Designing a minibinder against ribose-5-phosphate isomerase

The target is ribose-5-phosphate isomerase from a Candidatus Diapherotrites archaeon.

Target sequence: MLSEDYVDGFIAKYIKPNQVVAIGTNALGEIFLKKLGLLNERNRMQLQIIPTSTSQIPLCQQFHLPIANLNEQEVDIAIEFVDEGDEDFNFLKRVTTSLVRDKMIAQSAGEVIAILPEAGWKAKLSGKCVFEISSFGWKRTLLQLERVGKVDYSLYPSESALQKTESGHYLVELELDDGLMLEELDTLARSIPGVLETGIFLGMADRLFIVGEEKIQVKSRMDYDK

Starting binder, the first reference: MSEAYRRFLENVFAQNSVLYRETMEELDRAERRVKRRRESGGGISEERKFKDANELRRIFRDADYYLRIVVFLAIRLAEG

All structures and binding changes described here are computed predictions, not experimental observations.

1. Problem: Binder L56 rests on target Y224, and binder F72 lies across target M181, E183 and E184. What do L56F and F72L do? Solution: The pair is predicted to be highly damaging, so the reference stays. F56 finds no lasting contact, and L72 no longer reaches target E184. Lost packing at either site could be responsible.

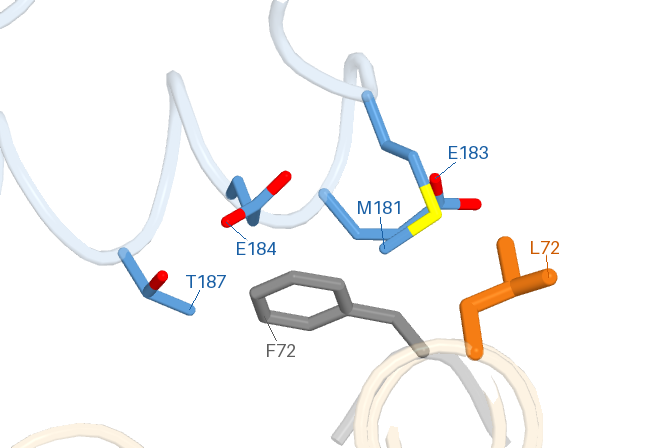
F72L beside target M181, E183, E184 and T187, with the old side chain gray, the new one orange and target residues blue. Each close-up shows one of several predicted models, with close polar atoms joined by dashes; the description keeps to bonds found in a majority of the models.

2. Problem: In the binder's first helix, Y20 and E25 have no stable target contact and E31 grazes target Y224; in its second, F72 covers target M181, E183 and E184. How do Y20F, E25D, E31K and F72M fare? Solution: Predicted affinity is lower. M72 keeps the same partners, but binder A53 and L56 slip off target Y224. That slippage, or losing the aromatic ring at 72, may explain it.

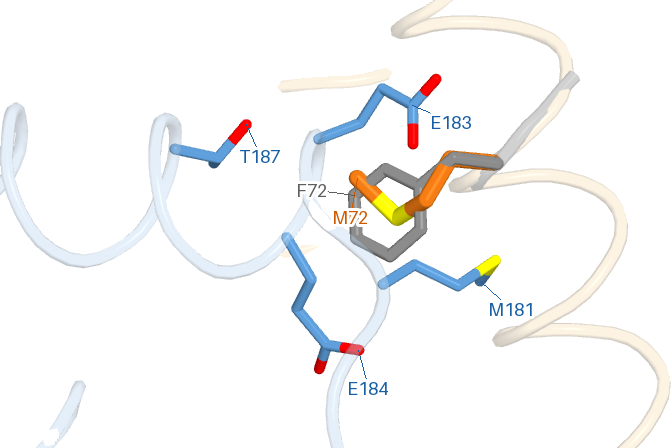
F72M with target M181, E183, E184 and T187.

3. Problem: Binder Y5 hydrogen-bonds to target E184 and touches L188. Binder F50 meets target K16, Q19 and D76, while binder A53 and Y65 touch target Y224 and L202, respectively. What follows from Y5L, F50N, A53R and Y65R? Solution: The modelled interface deteriorates. L5 cannot hydrogen-bond through its side chain, and N50 only brushes target K16. R53 gains a salt bridge to target D225 as binder R57 loses it, so probably little offsets the losses.

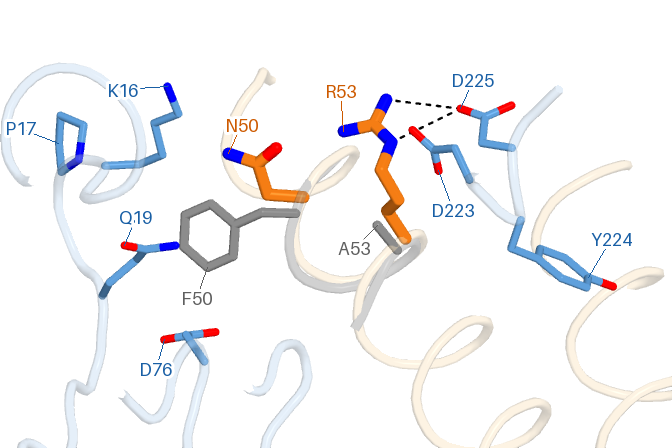
F50N and A53R near target K16, Q19, D76, Y224 and D225.

4. Problem: Binder E47 skims target N18. Binder R68 hydrogen-bonds to target N90 and the D88 backbone, touches L202 and lies near the like-charged R221. What happens with E47Q and R68L? Solution: They are predicted to be severely deleterious, and no reliable binding arrangement emerges. Leucine cannot replace arginine's hydrogen bonds, a plausible but unproven cause.

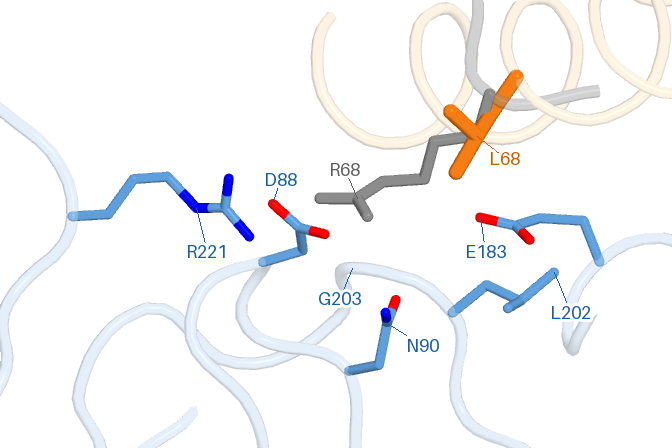
R68L among target D88, N90, E183, L202 and R221.

5. Problem: With binder E47 still beside target N18 and binder R68 bonded to target D88 and N90, what about E47K and R68Q? Solution: Predicted affinity is far lower, and the model cannot place the binder with confidence. There are no trustworthy contacts to show which mutation matters.

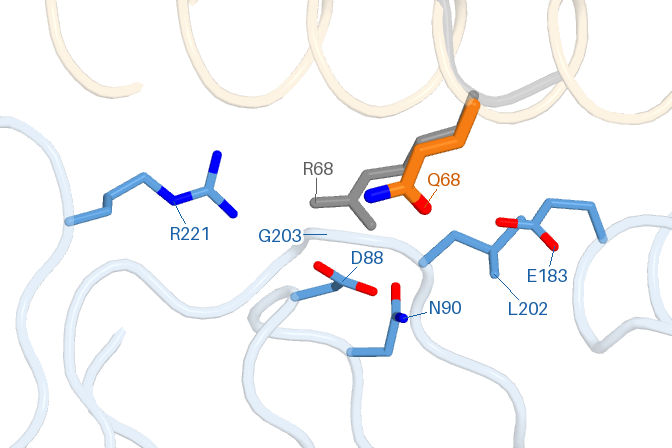
R68Q laid onto the reference's pose, near target D88, N90, E183 and R221.

6. Problem: Binder N54 hydrogen-bonds to target D76 and touches G110, while binder L67 has no steady partner on the target. What do N54G and L67G bring? Solution: The modelled interface improves, and this variant becomes the reference. G54 only grazes target G110, and binder Y65 gains a hydrogen bond to target D186. That bond also appears in losing variants, and glycine usually destabilizes helices, so the gain has no clear explanation.

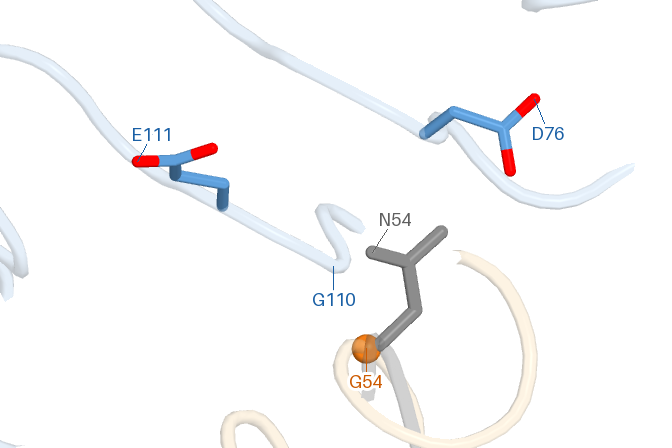
N54G facing target D76, G110 and E111.

7. Problem: Binder F50 lies against target K16, Q19 and D76, and binder A53 against target Y224. Binder D64 pairs with target R221, and binder F72 spans target M181, E183 and E184. What is the effect of F50M, A53L, D64N and F72L? Solution: The set is predicted to be strongly deleterious. M50 loses target D76, N64 loses the salt bridge, and L72 again misses target E184. Smaller side chains at 50 and 72 may leave these patches poorly covered.

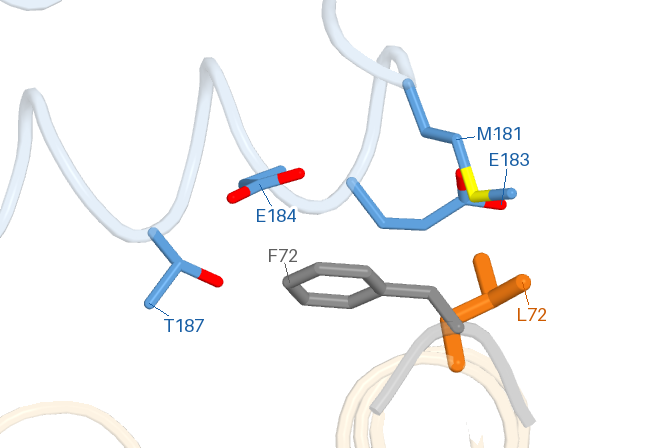
F72L against target M181, E183, E184 and T187.

8. Problem: Binder E31 grazes target Y224, and binder Y65 bonds to target D186 and touches L202. Binder F72 covers target M181, E183 and E184, with binder R76 salt-bridged to that last glutamate. How do E31D, Y65F, F72V and R76L perform? Solution: The modelled interface deteriorates sharply. The hydrogen bond and salt bridge vanish, V72 misses target M181, and binder F8 and V12 leave target T187. Nonpolar replacements seem ill suited to this acidic stretch.

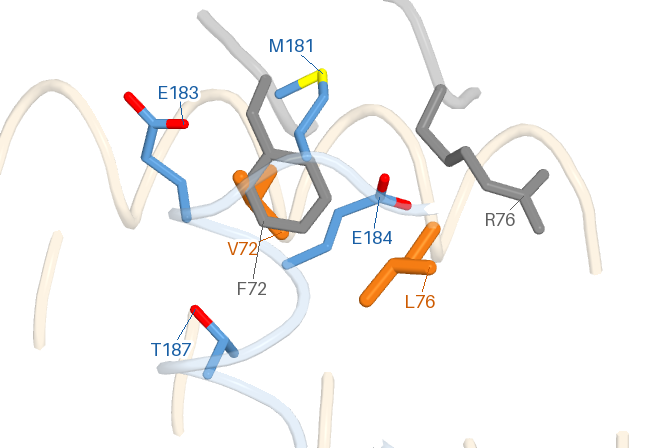
F72V and R76L near target M181, E183, E184 and T187.

9. Problem: Binder E31 and D62 lightly touch target Y224 and Q107, respectively. Binder D64 pairs with target R221, and binder R68 bonds to target D88 and N90. What results from E31K, D62E, D64N and R68Q? Solution: The combination is predicted to be advantageous and becomes the reference. Although N64 gives up the salt bridge, Q68 hydrogen-bonds to target N90, E183 and the G203 backbone. A neutral amide may suit this site by bonding without repelling target R221. Yet R68Q and D64N each appeared in a losing variant, so the accompanying mutations evidently matter.

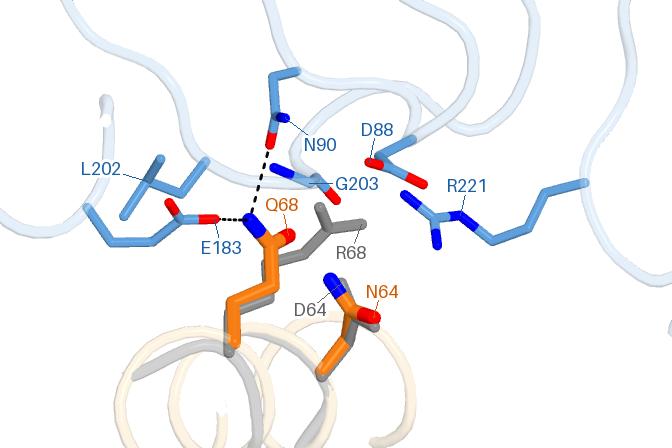
R68Q and D64N among target D88, N90, E183, G203 and R221.

10. Problem: Binder Y5 bonds to target E184, and binder R38 to the target Y224 backbone. Binder N64 skims target G203 and R221, while binder Q68 bonds to target N90, E183 and G203. What do Y5F, R38Y, N64Y and Q68K do? Solution: Predicted affinity is much lower. Y64 bonds to the target D88 backbone and K68 forms salt bridges with target D88 and E183, but the original hydrogen bonds from 5, 38 and 68 disappear. The new pairings apparently fail to compensate.

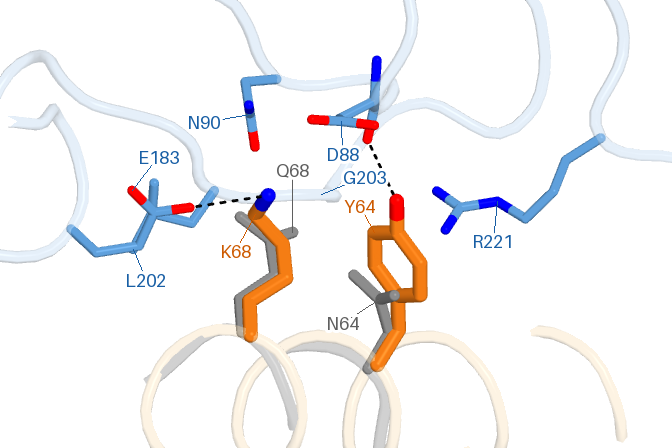
Q68K and N64Y beside target D88, N90, E183, G203 and R221.

11. Problem: Binder K31 brushes target Y224, and binder R76 forms a salt bridge with target E184. How do K31W and R76Y fare? Solution: They are predicted to be very damaging. W31 has no stable partner, Y76 hardly reaches target E184, and binder R57 loses its bridge to target D225. An uncharged ring is probably a poor substitute for arginine facing a glutamate.

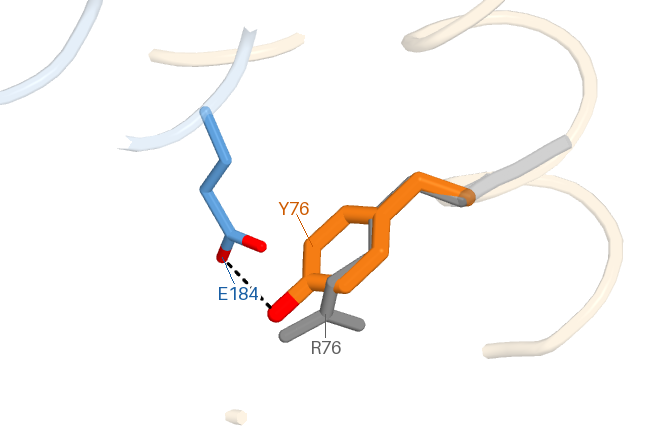
R76Y opposite target E184.

12. Problem: Binder A53 touches target Y224 and D225, and binder L56 also meets that tyrosine. Binder I69 rests on target E183, and binder F72 covers target M181, E183 and E184. What comes of A53L, L56V, I69F and F72S? Solution: The variant is predicted to be deleterious. F69 adds contact with target L202 and S72 bonds to target E183, but the serine misses M181 and E184. L53 and V56 only skim target Y224, so lost packing likely outweighs the gains.

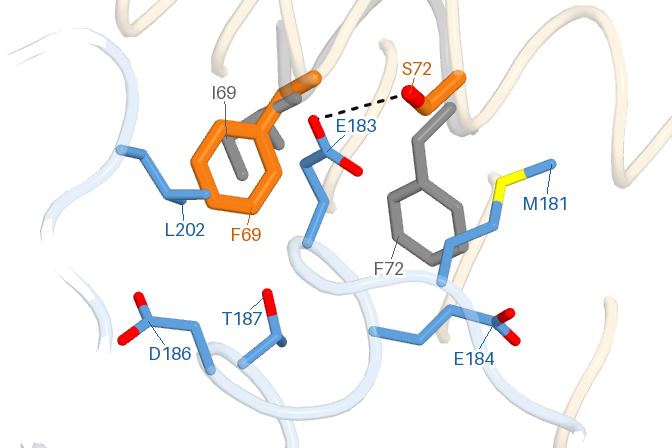
F72S and I69F near target M181, E183, E184 and L202.

13. Problem: Binder K31 grazes target Y224, while binder F60 sits against target R221 and Y224. What do K31Q and F60M change? Solution: Predicted affinity is lower. Q31 makes no lasting contact, and M60 keeps target Y224 but loses R221. A flat ring may bridge those side chains better than methionine.

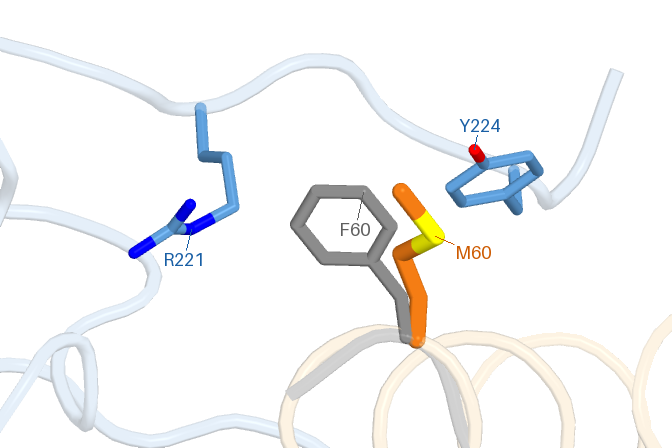
F60M with target R221 and Y224.

14. Problem: Binder K31 skims target Y224, and binder N64 skims target G203 and R221. Binder F50 covers target K16, Q19 and D76, and binder F72 covers target M181, E183 and E184. What about K31E, F50W, N64D and F72M? Solution: The modelled interface deteriorates. W50 keeps its partners and D64 restores the salt bridge to target R221, but M72 misses target E184. Binder R57 and R58 also loosen around target G110, which may contribute.

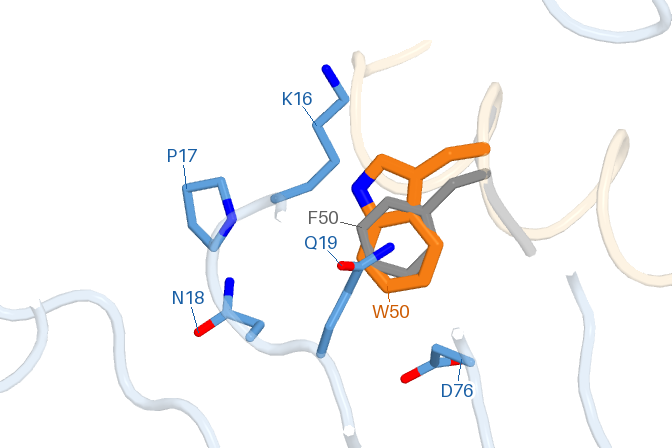
F50W beside target K16, N18, Q19 and D76.

15. Problem: Binder A53 nestles against target Y224 and D225, and binder R76 pairs with target E184. What happens with A53L and R76V? Solution: Predicted affinity is far lower. Neither new side chain holds a target contact, and binder F50 leaves target Q19 and D76. Losing the salt bridge plausibly hurts, and leucine may fit poorly where alanine sat.

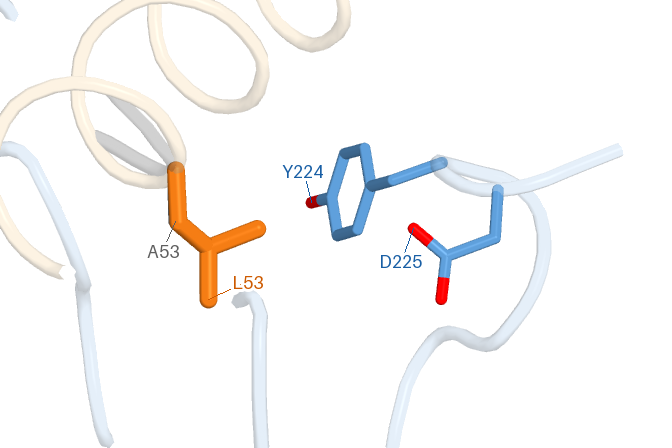
A53L near target Y224 and D225.

16. Problem: Binder Y5 bonds to target E184 and touches L188. Binder R61 bonds to the backbone of target A106 and A109, touches M204 and pairs with D206. How do Y5I and R61K perform? Solution: They are predicted to be damaging. I5 loses contact, and K61 keeps the salt bridge but not the backbone bonds. Charge alone seems insufficient here, although the two mutations cannot be separated.

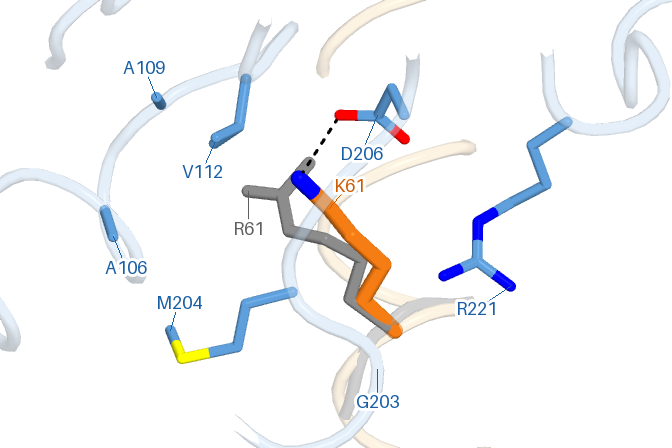
R61K among target A106, A109, M204 and D206.

17. Problem: Binder F8 and V12 rest on target T187, with F8 also reaching target S191. Binder R61 engages target A106, A109, M204 and D206, and binder Y65 touches target L202. What follows from F8T, V12S, R61I and Y65W? Solution: The set is predicted to be severely deleterious, leaving no dependable model of the complex. Removing both the first helix's nonpolar contacts and the arginine's polar bonds is a likely cause.

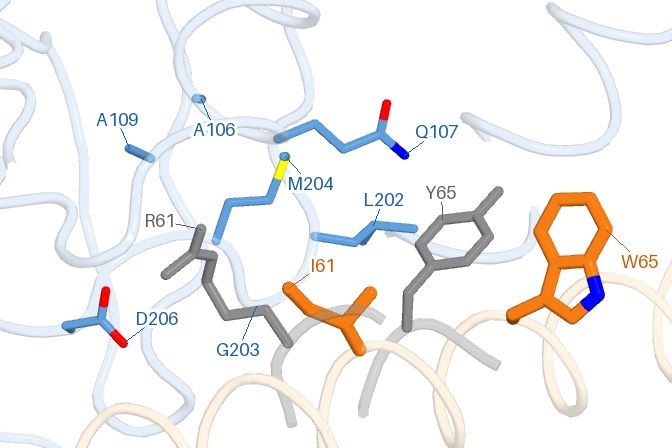
R61I and Y65W near target A106, A109, L202, M204 and D206.

The best design is variant 9, carrying N54G and L67G together with E31K, D62E, D64N and R68Q. Its interface is confidently modelled, and its predicted affinity is higher than the starting binder's.

Final sequence: MSEAYRRFLENVFAQNSVLYRETMEELDRAKRRVKRRRESGGGISEERKFKDAGELRRIFREANYYGQIVVFLAIRLAEG

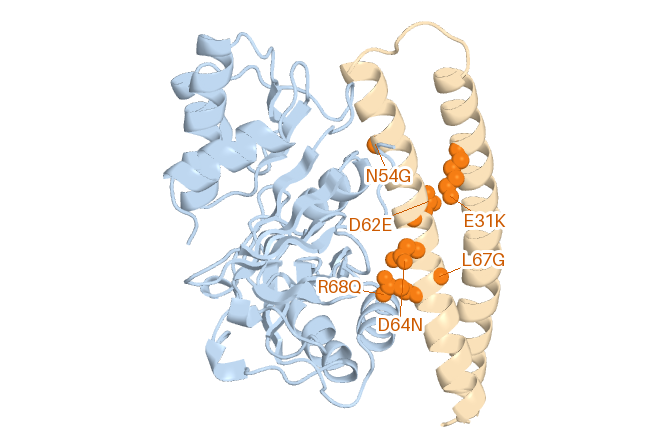
The final complex, with the target pale blue, the binder pale orange and side chains that differ from the start as orange spheres.

What does this target want? Every variant combines mutations, so preferences at single positions are inferences. The predictions favor a binder whose second helix carries most of the interface, with arginines facing acidic residues and exposed backbone: R57 at target G110 and D225, R58 at target S108, R61 at target A106, A109 and D206, and R76 at target E184. They favor phenylalanine at binder 50, 60 and 72, covering the target patches around Q19, R221 and M181, respectively, with binder A53 and L56 against target Y224. In the first helix, Y5 supplies a hydrogen bond to target E184, while F8 and V12 cover target T187. Glutamine at binder 68 is favored only in the company of the final design's other mutations.

The predictions argue against replacing binder F72, removing the charge of binder R76, enlarging binder A53, or giving up the hydrogen bonds of binder Y5 and R61. A new salt bridge is no guarantee of higher predicted affinity when existing packing or hydrogen bonds are lost alongside it.